Q: The target is an RNA polymerase sigma-70 region 2 domain-containing protein from Streptomyces.

Target sequence: MISASIMTINRRHAAMPLSFEAFRTLHHADYLTYARARLHPRRADEAVEQTFTTLRGAWPTVLRSPSPAHTAWIVLNDRLHASNGAPCCPAGALREELGTLAALGYSPEHSATLTGLPLGRVRSTIRRQPAHSARAAGGRNT

Starting minibinder: VLSIEEFIDILLDFGYSVKILYELIKRNKNGDSKKKFRKKLFSYLRKLIEAFDDIVDALLEAEEDD

Here is the predicted structure of the unmutated complex.
């Protein structure tokens, strides 16, 4: 037995998932702010639009990932590296990404939501800079 | 008949939508451009309620088949 309600849910989900619309509403402006800190504004705007186009096309896969927000964050940064001609995923990229967000004034809580990373990992990465500067950038993983 | 994978995708979509609603509400406390943002928030909330009603109806229909 298939109810009209179940058929409506399926059609709505296939055409434009509610969570994708919500995700774009929540993160689009922050993605723009971050991208414009990394690229010329025109290229940044293009990279962000391409990011959301990619995410929409792959949204069921993104939702099934362990962290949809982190998957989306990776897609954004892959676009930004491609636009700069830089190597994809350079070593230390996360520390640089979180540092950029901190310089833009994002709290650790907002950065965790935006990047899809655990708050503890975000706090640990950000905190190491002031406390570990005396040890030079030579701080190692623990 | 709705497959288990399709049902899981619907639940994941709904659950993530609720998480995003929570974040949108947090962000809009004392927010700027309040009227325009509130209209979007209430439109999103209405869509969530509709999706929740559809899920509840589907679950109630499954229970009555028992």

A: All structures and outcomes here come from computational prediction, and none is measured in an assay.

Q: True or false: the L24I/R27K design and the starting baseline are predicted to bind about equally?

A: True. Binder I24 lies against target L26 as the leucine does. K27 gives up arginine's nonpolar contact with L26 but keeps the hydrogen bond to its backbone and the salt bridge to target D30, which may be why little changes. The baseline stays.

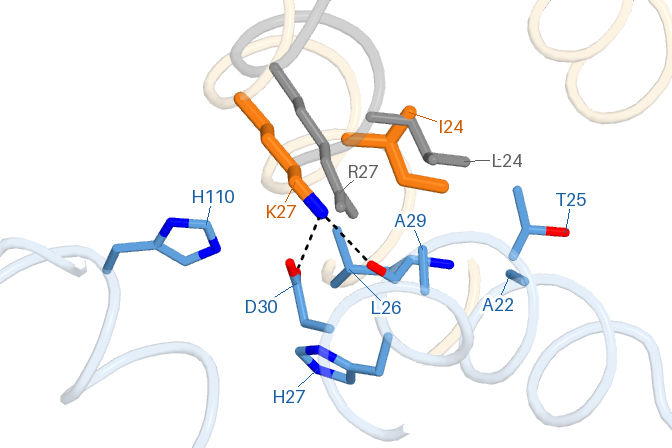
L24I/R27K near target T25, L26 and D30, with old side chains gray, new ones orange and target residues blue. Only one of the repeated predictions is pictured each time, with dashes for its possible hydrogen bonds; the text counts only contacts that most of the models share.

Q: What is the predicted effect of D13F on binding?

A: Decline, and a large one. Binder D13, in the first helix, touches target H13 and hydrogen-bonds to both the backbone and side chain of target S19. Phenylalanine's ring cannot make those bonds, a likely reason the design has no reliable placement on the target. It is dropped.

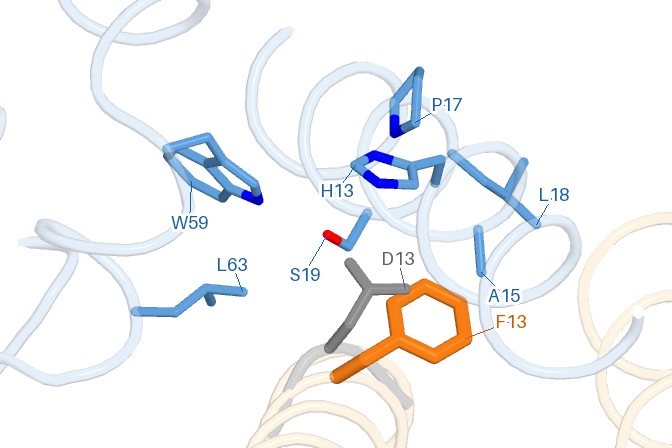
D13F with target H13, S19 and L63.

Q: Is I10M/D57N expected to bind the target better?

A: Yes, better. Binder I10 rests against target I9, whereas M10 only grazes target R12. N57 loses the aspartate's faint contact with target S5, and binder D54 leaves target I9. These losses do not explain the gain, and neither substitution can be credited alone. Both enter the baseline.

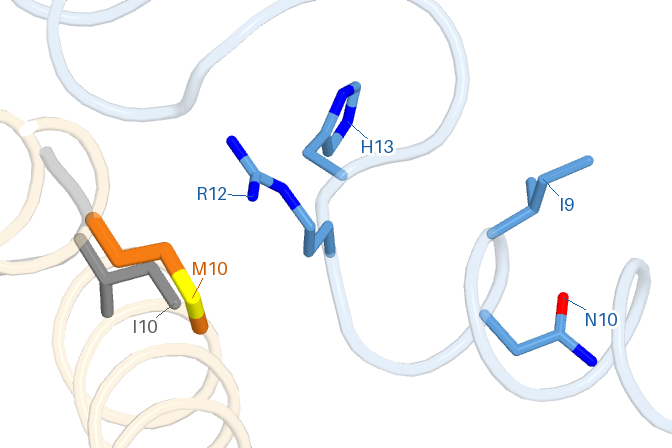
I10M with target I9, R12 and H13.

Q: Tighter or looser predicted binding after A51W?

A: Much looser. Binder A51, in the second helix, just brushes target L18. Tryptophan reaches target H13 instead, and the binder shifts on the target. The large ring probably cannot fit the original arrangement, so alanine stays.

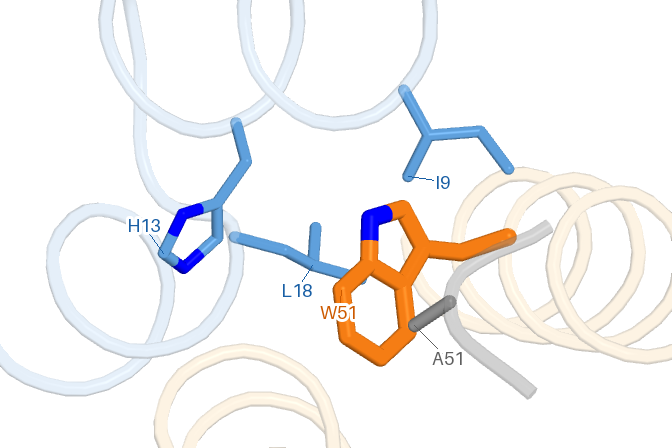
A51W with target I9, H13 and L18.

Q: Suppose I claim that L12V/D53E matches the baseline in predicted binding. True or false?

A: False; it comes out worse. Binder L12 lies against target L63 and R64, while the shorter valine reaches only L63. Binder position 53 has no lasting contact as either acid. Lost reach is a plausible cause, though the substitutions are not separated. Neither is kept.

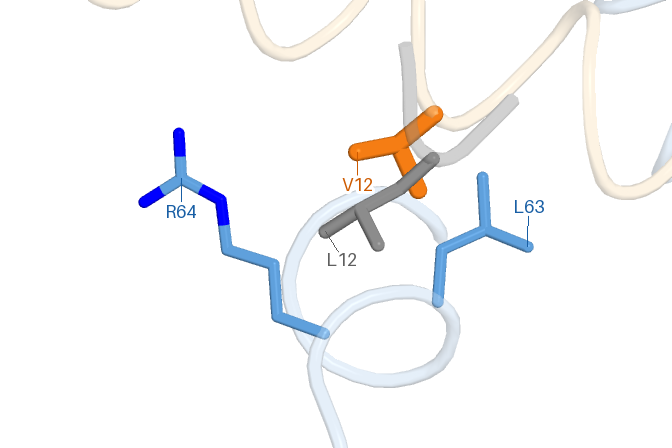
L12V with target L63 and R64.

Q: What verdict describes the modelled consequence of L2V?

A: Improvement. Binder position 2 is in the N-terminal loop, and neither the baseline's leucine nor the valine holds a steady contact with the target. Elsewhere, binder E50 gains a salt bridge to target R11, so the benefit may be indirect. V2 is carried forward.

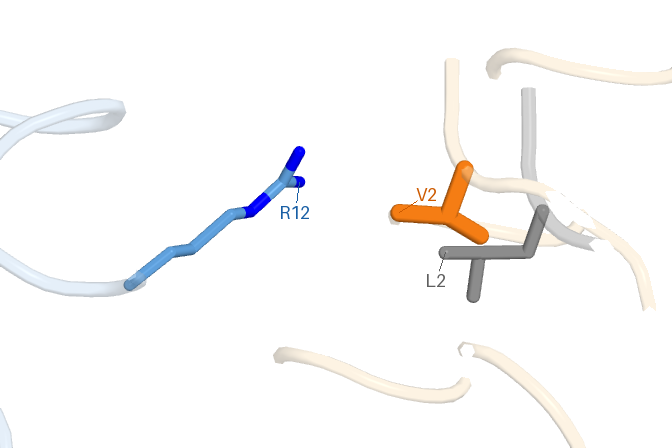
L2V with target R12.

Q: Does predicted binding improve with Y44L?

A: Yes. Binder Y44, in the second helix, contacts target L18 and A22; leucine settles against target E21, A22 and T25. Binder K40 also gains contact and a salt bridge with E21, although binder L12 leaves target L63. The smaller aliphatic side chain may let the helix sit more favorably here. L44 joins the baseline.

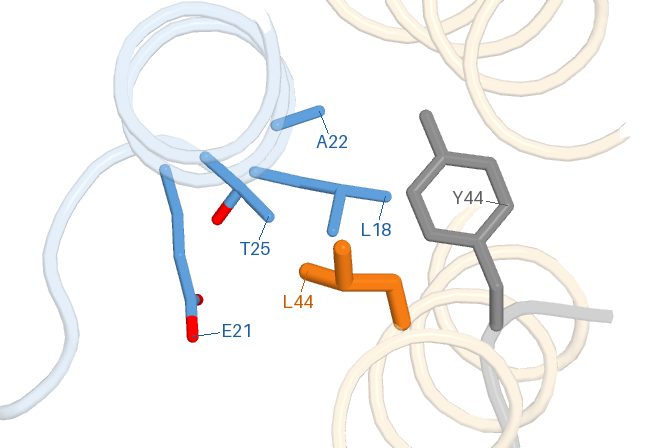
Y44L with target L18, E21, A22 and T25.

Q: Is binding modelled as tighter or looser after L24N/K40E?

A: Far looser. Binder L24 covers target T25 and L26, but polar asparagine hardly reaches L26. E40 touches target L18 and puts a negative charge near target E21, lysine's former salt-bridge partner. The binder shifts, and its L44 loses E21, A22 and T25, despite new contacts from binder L12 and D13. Repulsion and lost nonpolar contact could both contribute. The pair is discarded.

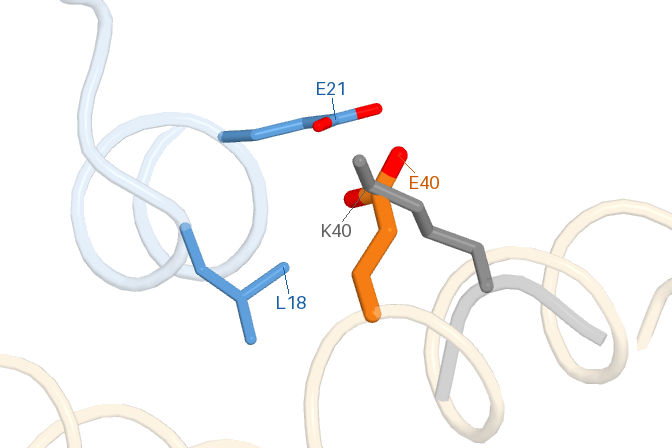
K40E with target L18 and E21, the old binder overlaid on the new pose.

Q: True or false: L48N leaves predicted binding about the same?

A: False; it is worse. Both leucine and asparagine at binder position 48 touch target L18. A polar amide is presumably a poorer partner for that hydrophobic side chain, even when the contact persists. Leucine stays.

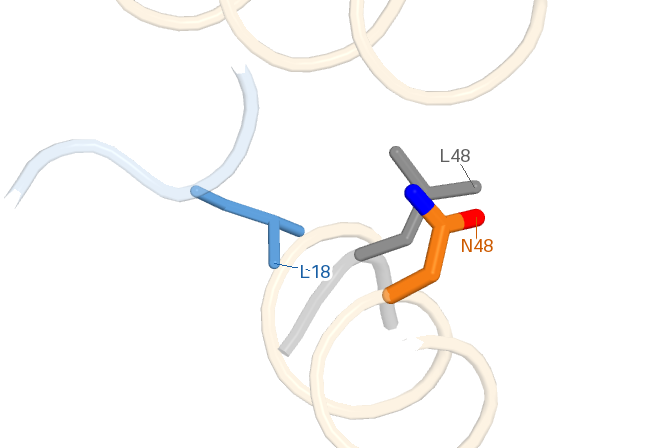
L48N with target L18.

Q: A verdict on the expected effect of Y16V/L24V?

A: Decline. Binder Y16 spans target S19, F23, W59, L63 and P68, while valine reaches only S19 and L63. Binder V24 keeps target L26 but loses T25. Binder L12 and K40 pick up target L63 and T25, respectively, apparently too little compensation. Either shortening could be responsible, and neither is adopted.

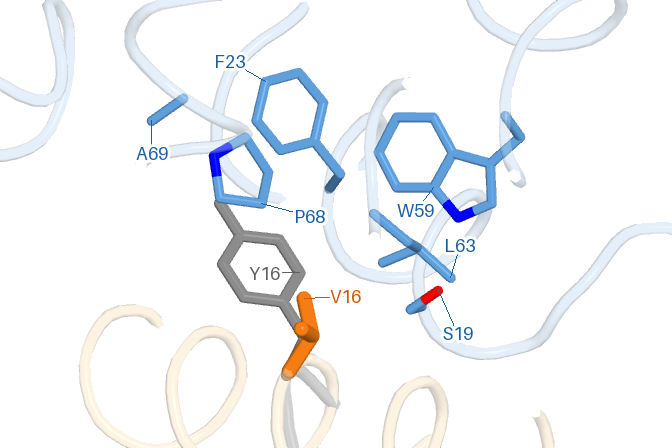
Y16V with target S19, F23, W59, L63 and P68.

Q: Is the binder predicted to do better with D13S/E61D?

A: No, worse. Binder S13 still hydrogen-bonds to target S19 but lacks aspartate's bond to its backbone, and binder Y16 loses touch with S19. Binder position 61 has no stable contact before or after. That points toward position 13 without isolating it. The baseline holds.

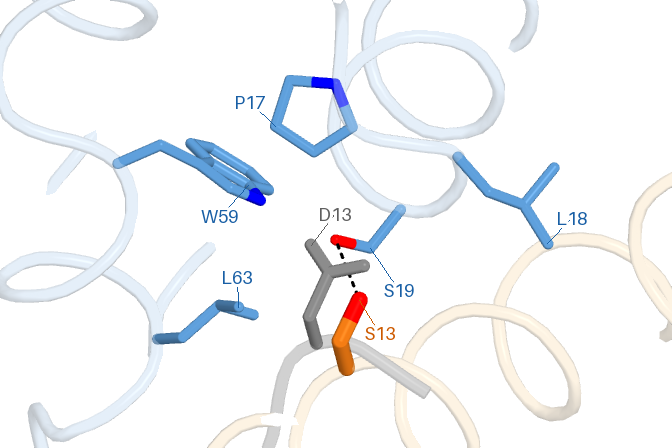
D13S with target L18, S19 and W59.

Q: Tighter or looser after S17A, by the prediction?

A: Neither, really. Binder A17 keeps serine's contacts with target L18 and S19 and loses the hydrogen bond to the S19 backbone. A small side chain seems sufficient here, with or without the hydroxyl. The baseline retains serine.

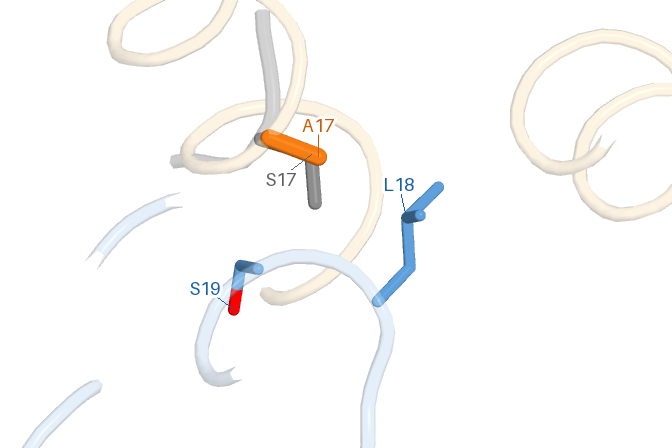
S17A with target L18 and S19.

Q: The claim is that D13L/E23D and the baseline have similar predicted binding. True or false?

A: False; it is far worse, with no dependable bound arrangement. Leucine cannot reproduce binder D13's hydrogen bonds to target S19. Binder E23 normally lies against target L26 and T113, which a shorter acid might struggle to reach. The blame cannot be divided, and both are dropped.

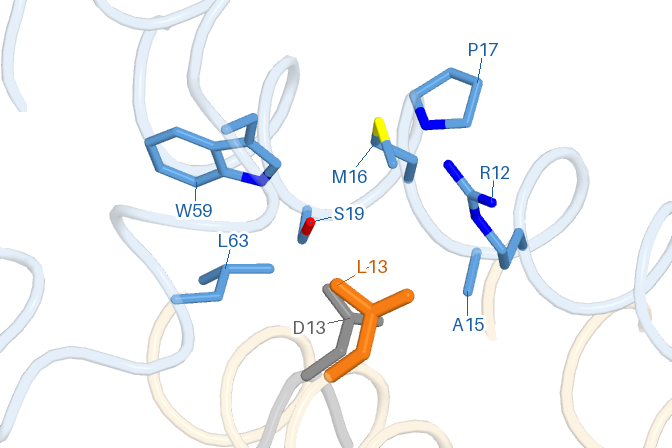
D13L with target P17, S19 and L63.

Q: How would you sum up the predicted effect of Y16K/S17Q?

A: Decline, a steep one: the binder finds no convincing position. Lysine brings a charge where binder Y16 meets the hydrophobic target residues F23, W59, L63 and P68. Glutamine adds bulk where binder S17 sits against target L18 and S19. Either could be disruptive, and the baseline is unchanged.

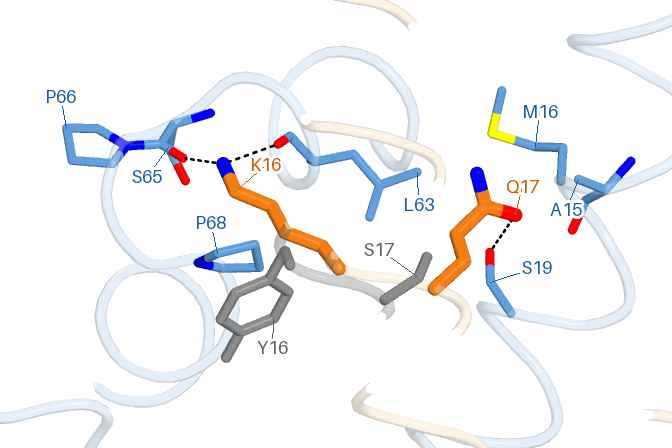
Y16K/S17Q with target S19, L63 and P68.

Q: Does Y16K/L44I bind better in the model?

A: No, far worse, again without a trustworthy placement. Isoleucine branches closer to the backbone and might fit target E21, A22 and T25 differently from binder L44. Still, Y16K is common to this design and the previous one, making the loss of the aromatic ring the stronger suspect, though unproven. Neither substitution is kept.

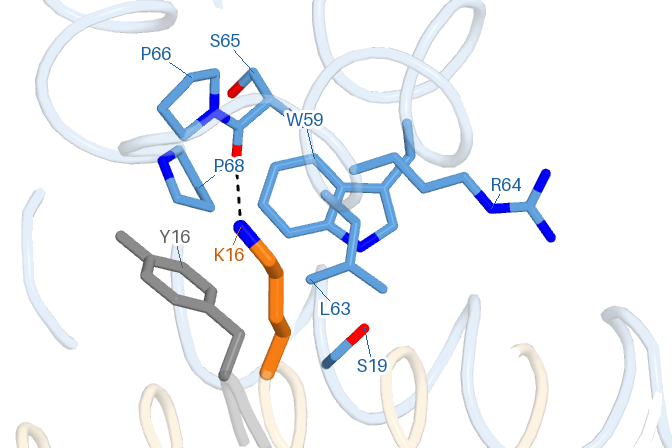
Y16K with target S19, W59, L63 and P68.

Q: Should I expect tighter or looser binding after D13W?

A: Looser, in the prediction. Binder W13 trades the hydrogen bonds to target S19 for contacts with target H13, A15, M16 and L63. Binder L44, A51 and D54 gain contacts, while binder Y16 loses S19 and E23 loses target T113. Bulk can evidently be accommodated, and the new surface may explain why tryptophan fares less badly than phenylalanine, but it does not seem to replace aspartate's bonds. D13 stays.

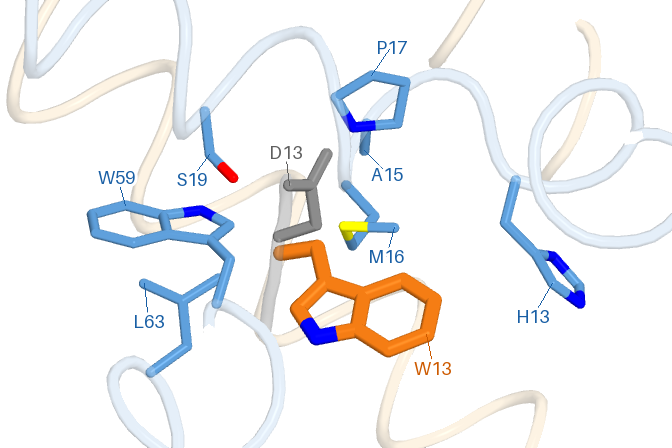
D13W with target H13, A15, M16, S19 and L63.

Q: True or false: E5L/D9G is predicted to bind about as well as the baseline?

A: True. Binder E5 only skims target R64, while binder D9 forms a salt bridge with it. Neither replacement maintains a target contact, so that bridge appears to add little, perhaps because water competes for it. The baseline is unchanged.

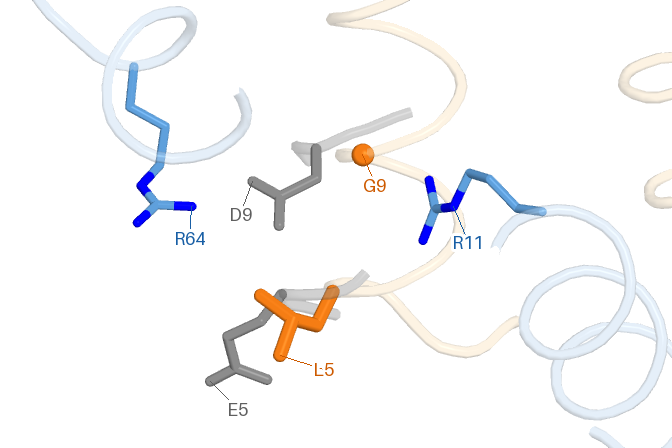
E5L/D9G with target R11 and R64.

Q: What does R27I/K47E do to predicted binding?

A: Decline, by a wide margin. Binder R27 forms a salt bridge with target D30 and hydrogen-bonds to target H110 and the L26 backbone; isoleucine keeps only a glancing contact with L26. Binder E47 still touches target L18 but loses lysine's salt bridge to target E21. Removing both positive charges from acidic partners is the likely cause, with their shares unknown. The pair is dropped.

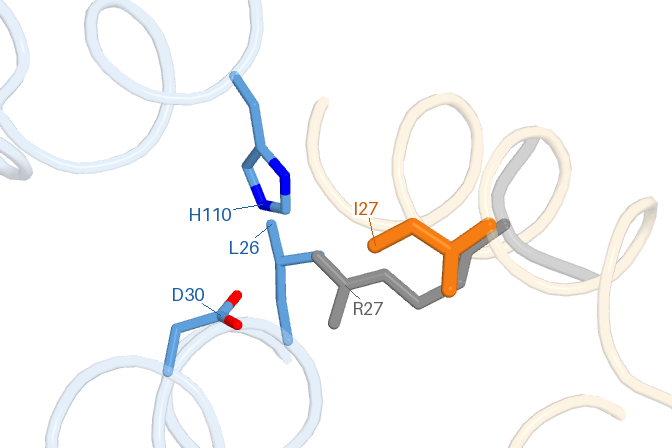
R27I with target L26, D30 and H110.

Q: Which design is best overall?

A: The one carrying L2V/I10M/Y44L/D57N. It is predicted to bind far better than the start, with a confidently modelled interface.

Final sequence: VVSIEEFIDMLLDFGYSVKILYELIKRNKNGDSKKKFRKKLFSLLRKLIEAFDDIVNALLEAEEDD

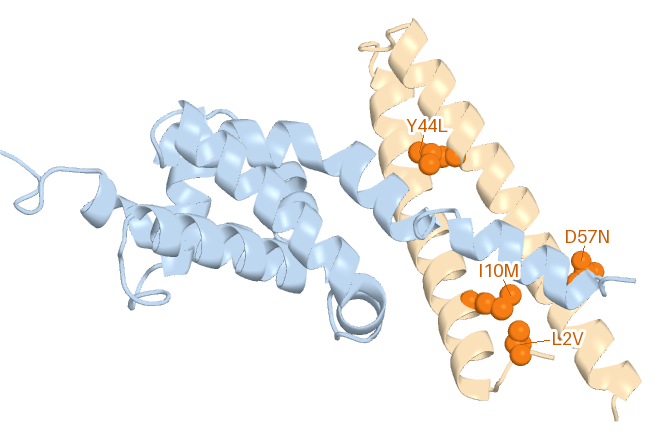
The final complex, with the target pale blue, the binder pale orange and side chains differing from the start as orange spheres.

Q: What does this target want from a binder?

A: On the binder's first helix, the predictions favor aspartate at 13 to hydrogen-bond with target S19, and a small residue at 17. They appear to favor tyrosine at 16 against target F23, W59, L63 and P68, though its replacements all come with other substitutions. Binder I20, never varied, contacts target A22, F23 and L26. Leucine or isoleucine at binder 24 also suits L26, with arginine or lysine at 27 facing target D30.

On the second helix, they favor leucine at 44 against target E21, A22 and T25, leucine at 48 against target L18, and alanine over tryptophan at 51. The lysines at binder 40 and 47 complement target E21, whereas the salt bridge from binder D9 to target R64 looks dispensable.

The predictions argue against hydrophobic replacements for binder D13, polar substitutions facing the target's hydrophobic patches, and acids near target E21.